The binder, a nanobody, covered a surface of an antibiotic biosynthesis monooxygenase from Betaproteobacteria that comprised one face of a helix, the loop and strand following it, and a charged loop from later in the chain. All structures and binding effects described here came from computation rather than measurement.

Target sequence: MITVIFEFTPHEGKFPDYMRVVDTLREDLAKADGFIQLERFESVTNKGKFLSLQYWRDEESVDKWRNLQKHREAQKQGRASVFKDYRITICSVLRDYRMDRQREQVPQDSLKVHG

Starting nanobody sequence: QVQLQESGGGLVQAGGSLRLSCAASGSTSGFVLMGWYRQAPGKEREFVAGIRLNGYTRYADSVKGRFTISRDNAKNTVYLQMNSLKPEDTAVYYCAVTDNLGVRLPSIRESDFTYWGQGTQVTVSS

A model of the two together, with the target as the first chain:
Amino acid sequence: MITVIFEFTPHEGKFPDYMRVVDTLREDLAKADGFIQLERFESVTNKGKFLSLQYWRDEESVDKWRNLQKHREAQKQGRASVFKDYRITICSVLRDYRMDRQREQVPQDSLKVHG
Amino acid sequence: QVQLQESGGGLVQAGGSLRLSCAASGSTSGFVLMGWYRQAPGKEREFVAGIRLNGYTRYADSVKGRFTISRDNAKNTVYLQMNSLKPEDTAVYYCAVTDNLGVRLPSIRESDFTYWGQGTQVTVSS
């Protein structure tokens, strides 16, 4: 499983422009093979800085999606006009834990089976 | 104004089959996730099956191999084909949908769904 971390700071007054692009891509992202989840966060300490956290099945699915976006960007030439700064980090997920209600999906005894 | 209309419930003998459907209206975009829950008398509501807009599916272990979820994205409709029905499958079946991209299919909670149907009764006689 792959995590894509997009940290960004829009230019003053350009956050609505960013959100318009996001809205046009929502259905395509939801239909993308290998897409799992996306959520956005605002920095508590750096006002106007945001983070987009995405989860993907594998590197192939991420690369396919990103290649489509690079092609679209080259055609539109719009990112530099919207973002003051950004950083993209692509990570392999070594472990994935969450607080879950164990009765829903797996008997608790089966969670201890390793191998 | 999202509205869910469920159909296909009823009474069936053990070993029989039913097909549930749920049509969703009032959204300008496709739902990221559509699914089915059920609640038997005296029990908590439990997840049955879910299907994402990209075609990925998830099933509760109790229904794997017997139930099949599918969707028609053009109609915003989700289906549940229920084969080899058992008396333990007797419950009210609820359709649920969300357009929230932040919901992860394998660990879905009831609170992750935005809209719920009224439910349809499925009764499996022995």

Residues were numbered sequentially along each chain, without an antibody numbering scheme. Initially, the nanobody's CDR1 met target Arg26, CDR2 lay along target Ala30 to Ile36, and CDR3 paired with the backbone of target Leu38 and reached target Asp96 to Met99. Each mutant was compared with the parent sequence, meaning the best design at that point.

The predicted outcome of V103M for engagement of the target was a large loss. Val103, in CDR3, had only grazed target Ile36, and the mutant could not be placed with confidence. So slight a contact did not explain the loss, although the longer methionine may have disturbed the neighbouring backbone pairing.

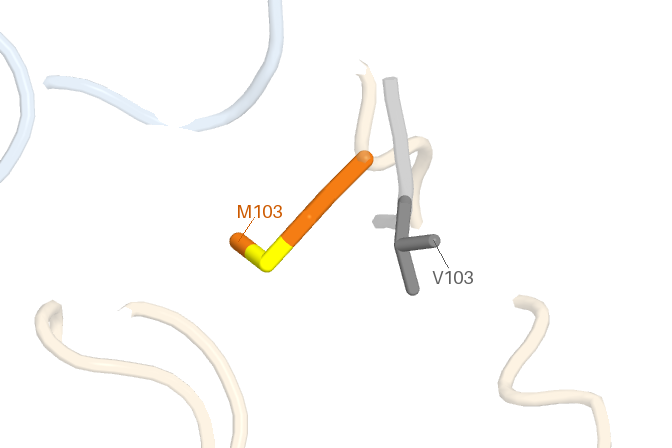
The V103M site, with no target residue near enough to draw; close-ups show the old side chain in gray, the new in orange and target residues in blue. Throughout, dashed lines are the polar contacts of just the one model drawn; the description keeps to bonds found in a majority of the models.

Predicted binding after Y56S was greatly reduced. Tyr56, in CDR2, had hydrogen-bonded to target Asp33, Arg57 and the backbone of Gly34, and had rested against that glycine. The mutant had no reliable pose. Serine retains a hydroxyl but presumably lacked the reach and flat surface of the ring.

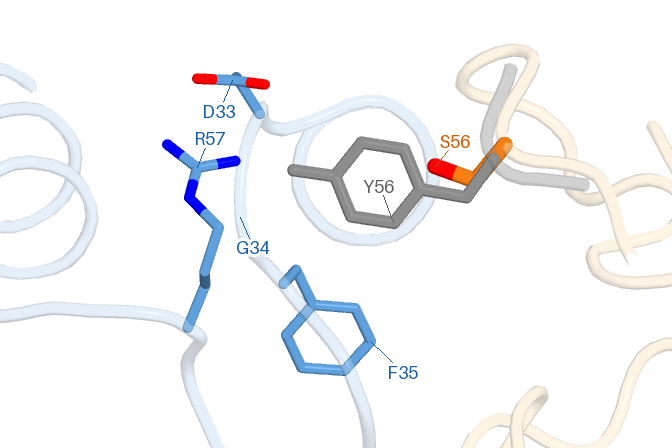
Y56S beside target Asp33, Gly34, Phe35 and Arg57.

As a result of S29L and N54H together, computed affinity fell steeply. Ser29, in CDR1, had hydrogen-bonded to target Arg26, while Asn54, in CDR2, had lain against target Lys31 and bonded to the backbone of Ala32 and Phe35. Leucine offers no side-chain hydrogen bond and histidine is bulkier than asparagine, but no dependable complex emerged and the two effects could not be separated.

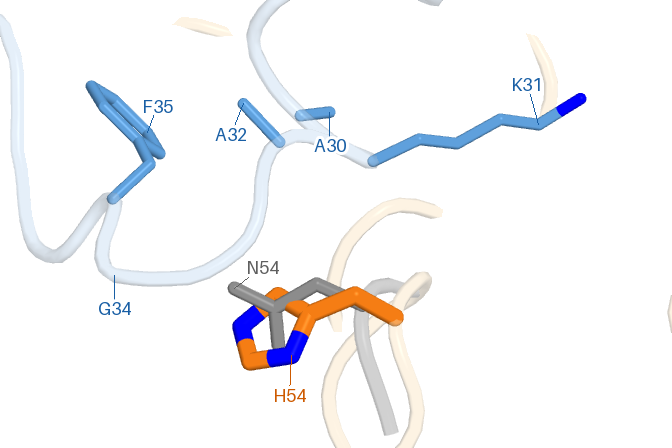
N54H, overlaid on the parent's pose, with target Ala30, Lys31, Ala32, Gly34 and Phe35.

Modelled binding with Y56R and R58T worsened sharply. These CDR2 substitutions removed both the tyrosine's hydrogen-bond network and a marginal contact between Arg58 and target Gln105, and the pose became uncertain. A flexible cation may have been a poor replacement for a ring next to target Arg57.

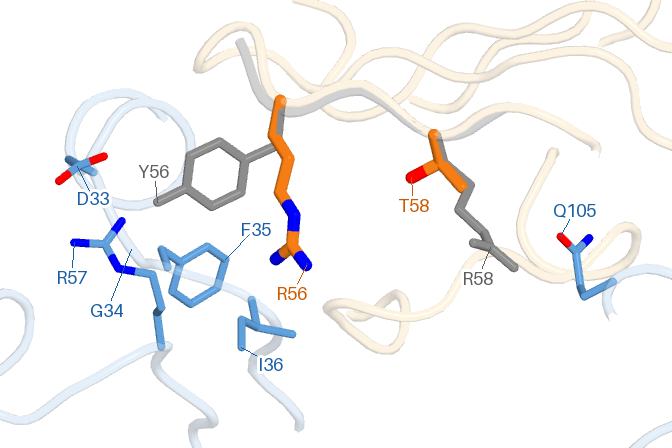
Y56R and R58T, overlaid on the parent's pose, near target Asp33, Gly34, Arg57 and Gln105.

Computationally, the binder carrying Y56I and R58T bound far less favorably than the parent sequence, again without a credible pose. Isoleucine cannot supply the tyrosine's side-chain hydrogen bonds. Loss of Tyr56 was the simplest explanation common to the three mutants at this position, although R58T was never examined alone.

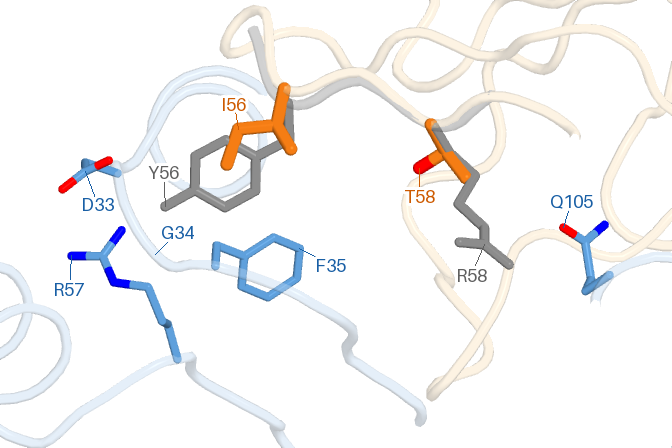
Y56I and R58T, overlaid on the parent's pose, near target Asp33, Gly34, Arg57 and Gln105.

When S29A was introduced, the predicted complex was about as tight as before. The hydrogen bond from Ser29 to target Arg26 gave way to a glancing contact, the pose shifted, and nanobody Leu101 no longer packed against that arginine. The serine hydroxyl thus appeared dispensable. The parent was still the starting sequence.

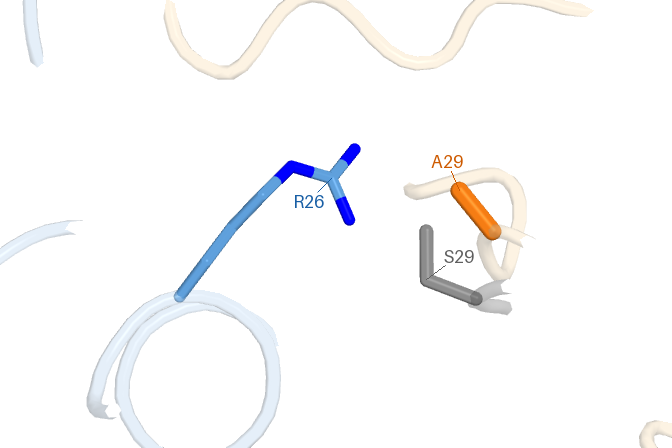
S29A beside target Arg26.

The computed outcome of R109W was essentially no change. Arg109, in CDR3, had bonded to the backbone of target Met99 while lying near the like charge of Arg98. Tryptophan instead packed against target Arg98, Met99 and Arg101, and nanobody Tyr56 lost its bond to target Arg57. New packing and relief of repulsion may have offset the lost bonds. The substitution was not retained.

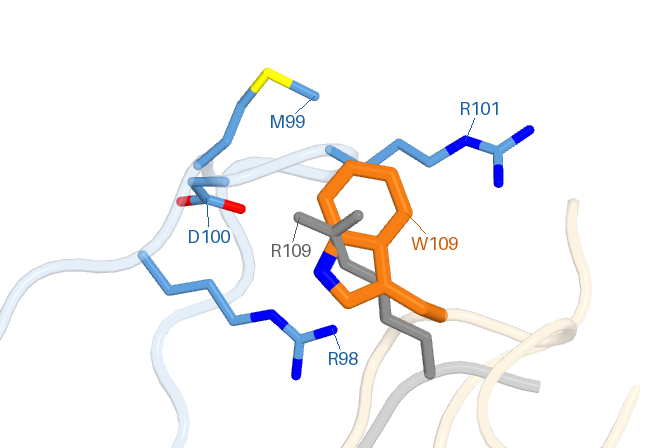
R109W with target Arg98, Met99, Asp100 and Arg101.

Predicted binding after L33I was improved. Neither side chain at this CDR1 position contacted the target consistently, but nanobody Arg52 gained packing against target Ile36, and nanobody Arg58 against target Pro107. The effect was probably indirect, with the β-branched isoleucine perhaps adjusting how CDR2 was presented. This mutant became the parent sequence.

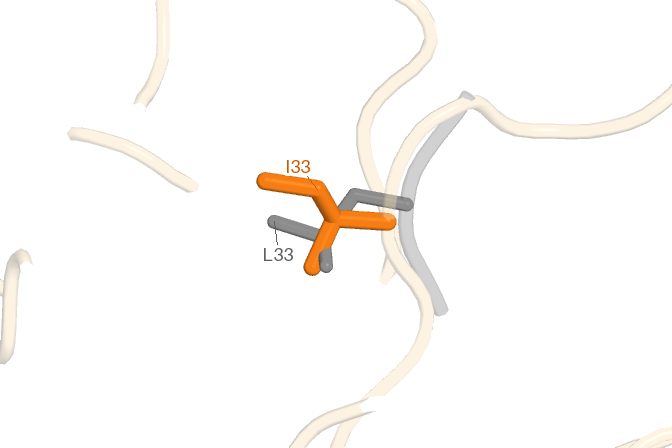
The L33I site, with no target residue near enough to draw.

As a result of R104N, predicted affinity decreased. In the parent, Arg104 of CDR3 lay against target Ile36, Gln37 and Tyr55, hydrogen-bonded to Gln37 and formed a salt bridge with Asp96. Asparagine, short and neutral, kept only the Gln37 contacts. The pose also moved, costing nanobody Tyr56 its contacts with target Arg57 and, through packing, Gly34, and separating nanobody Arg58 from target Pro107.

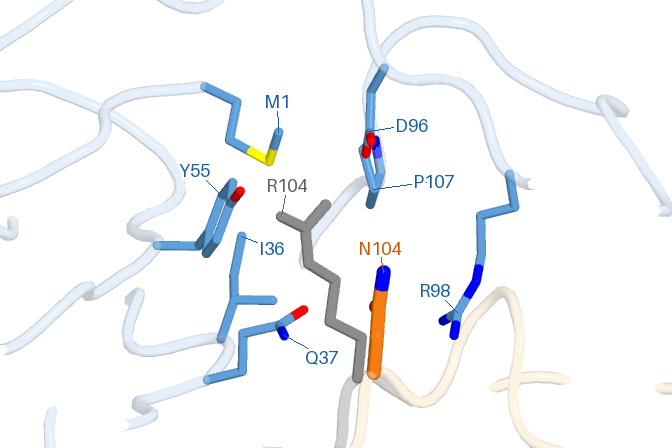
R104N with target residues including Ile36, Gln37, Tyr55 and Asp96.

Modelled binding with R52K improved. Arg52, in CDR2, had packed on target Ile36 and bonded to its backbone. Lysine gave up the packing but bonded to the backbones of both Phe35 and Ile36, suggesting that its compact ammonium group fitted these carbonyls better than a broad guanidinium. R52K joined L33I in the parent sequence.

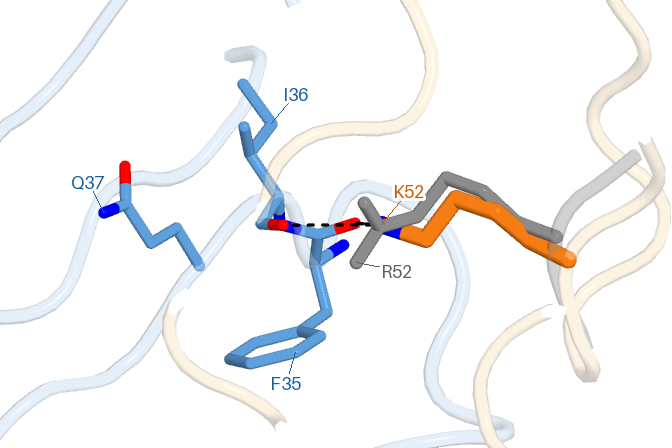
R52K with target Phe35, Ile36 and Gln37.

Computationally, the binder carrying R104P bound unfavorably compared with the parent sequence. Proline retained only packing against target Gln37, without the arginine's hydrogen bond or its salt bridge to Asp96. Further along CDR3, Ser107 lost a backbone hydrogen bond to target Arg98, and Arg109 exchanged the nearby charge of Arg98 for that of target Arg101. Missing reach and charge again offered a likely explanation.

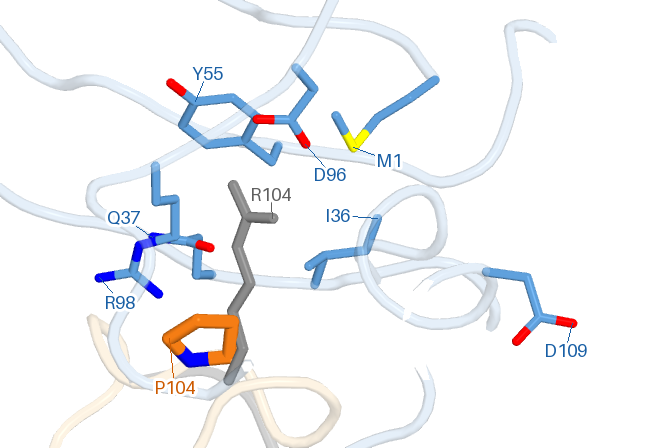
R104P with target residues including Ile36, Gln37, Tyr55, Asp96 and Arg98.

When G30P was introduced, the modelled complex was little different in strength. Gly30, in CDR1, had scarcely reached target Glu27, whereas the proline ring packed against it. This added contact was evidently insufficient by itself, and the parent sequence was kept.

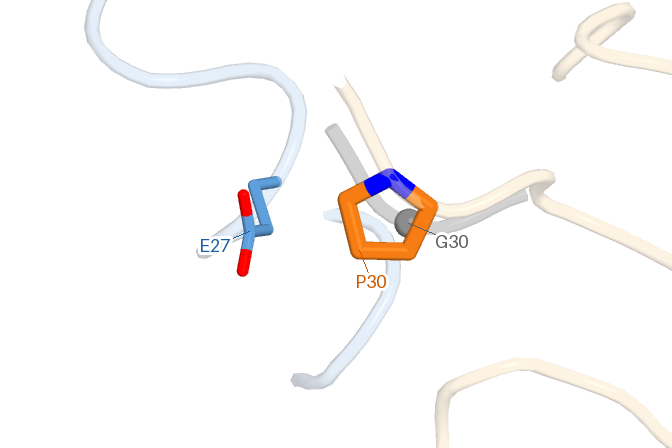
G30P beside target Glu27.

The predicted outcome of G30P combined with P106D was an improvement. Pro30 again packed against target Glu27, while position 106, in CDR3, made no persistent target contact as either proline or aspartate. Elsewhere, nanobody Asn54 gained a backbone-to-backbone bond with target Ala30, and nanobody Asp112 formed a salt bridge with target Arg98, although Ser107 lost one hydrogen bond to that arginine. Since G30P alone had been neutral, the gain seemed to require P106D, either independently or with Pro30. Replacing the rigid proline may have let CDR3 settle differently. Both substitutions were carried forward.

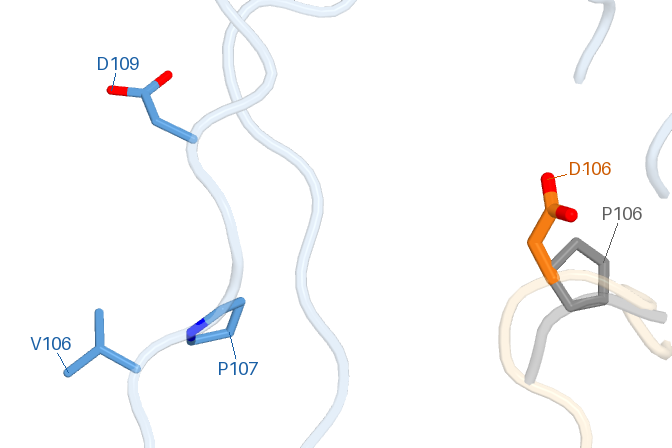
P106D with target Val106, Pro107 and Asp109.

Computed binding after R104Q was reduced. Arg104, which by now also packed against target Met1, was replaced by a side chain that touched target Ile36 and hydrogen-bonded to Arg98 but could not form the Asp96 salt bridge. Nanobody Ser107 traded its backbone bond to target Arg98 for another hydrogen bond, and Arg109 moved away from that residue. A long polar side chain without charge was apparently inadequate.

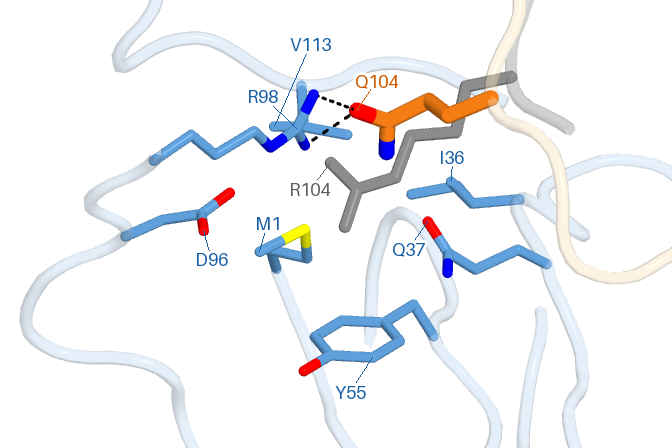
R104Q with target residues including Met1, Ile36, Asp96 and Arg98.

As a result of R104Y, modelled affinity decreased. Tyrosine packed against target Ile36 and Gln37, but the Gln37 hydrogen bond and the contacts with Met1, Tyr55 and Asp96 were gone. The pose shifted, nanobody Ser107 made the same exchange of bonds, and Arg109 lost its hold on target Arg98 and Met99. Aromatic bulk did not seem to compensate for the salt bridge, which all four replacements of Arg104 lacked.

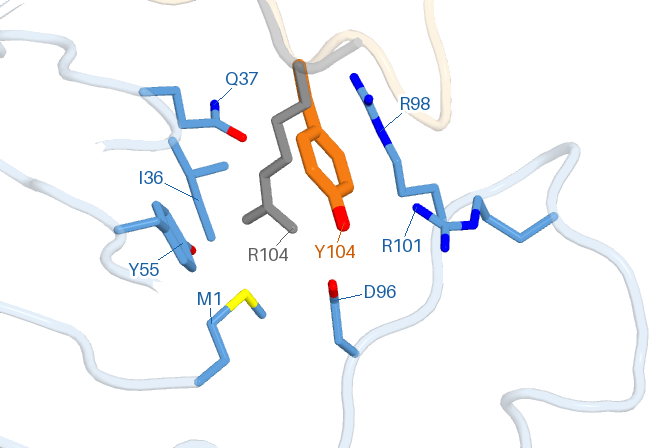
R104Y with target residues including Ile36, Gln37, Tyr55 and Asp96.

Predicted binding with K52L worsened. Leucine only brushed target Phe35 and Ile36, where lysine had bonded to both backbones, and nanobody Arg104 lost its hydrogen bond to target Gln37. Despite their hydrophobic side chains, these two target residues appeared to present a polar backbone edge that needed a donor. Lys52 was retained.

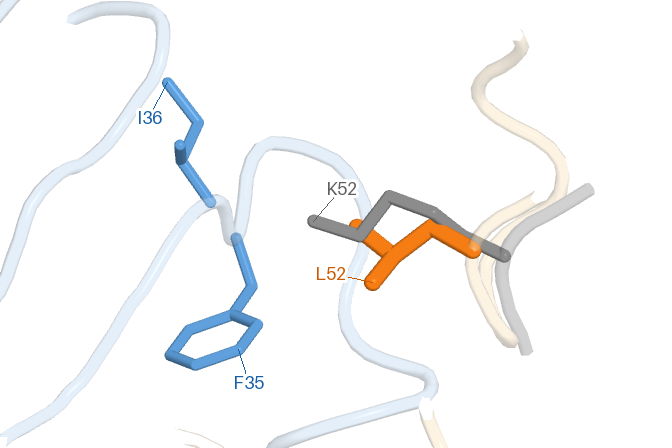
K52L beside target Phe35 and Ile36.

Computationally, the binder carrying N54Y and G102A bound much less favorably than the parent sequence, and its position could not be established. Asn54 had lain against target Lys31 and bonded to the backbone of Ala30, Ala32 and Phe35. Gly102, in CDR3, had bonded through its backbone to target Gln37 and Leu38. A ring at the first site or a methyl group at the second could have crowded these close contacts, but neither was tested alone.

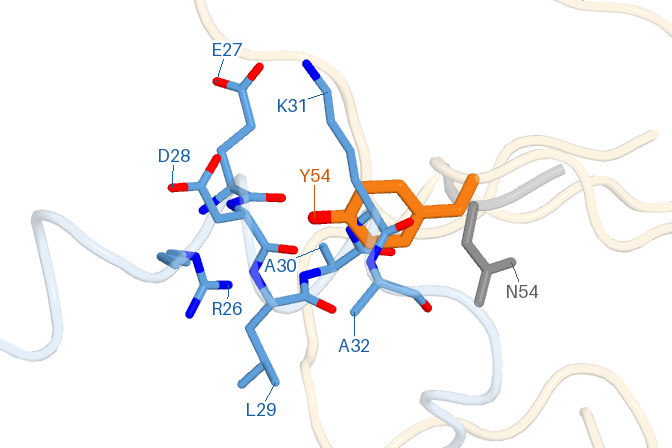
N54Y, overlaid on the parent's pose, with target Arg26 through Ala32.

The best design overall carried G30P, L33I, R52K and P106D. It was predicted to bind far better than the starting nanobody, with moderate confidence in the modelled interface.

Final nanobody sequence: QVQLQESGGGLVQAGGSLRLSCAASGSTSPFVIMGWYRQAPGKEREFVAGIKLNGYTRYADSVKGRFTISRDNAKNTVYLQMNSLKPEDTAVYYCAVTDNLGVRLDSIRESDFTYWGQGTQVTVSS

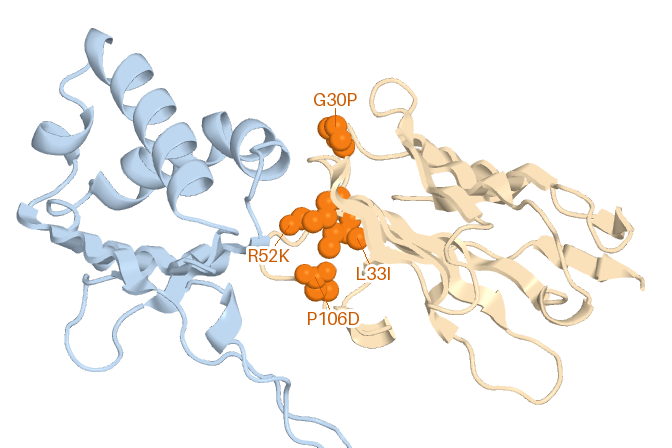
The final complex, with the target in pale blue, the nanobody in pale orange and the substituted side chains as orange spheres.

Overall, the predictions favored a binder that satisfied the exposed backbone from target Ala30 to Leu38. This meant a donor at nanobody position 52, preferably lysine, together with the compact Asn54 and the backbone pairing of Leu101 and Gly102. Leu53 and Leu101 supplied hydrophobic cover around target Ala30, although neither was varied. Position 104 favored a long, positive side chain able to lie across target Ile36, Gln37 and Tyr55 and reach Asp96, while nanobody Asp112 complemented target Arg98. Ile33 and the Pro30–Asp106 pair were also favored, probably in part through loop shape, and positions 29 and 109 tolerated alanine and tryptophan, respectively.

The predictions disfavored neutral residues at position 104, leucine at 52 and methionine at 103. They also disfavored replacing Tyr56, even though it was not among the final model's principal contacts. Enlarging Asn54 or Gly102 warranted caution, on evidence from double mutants only.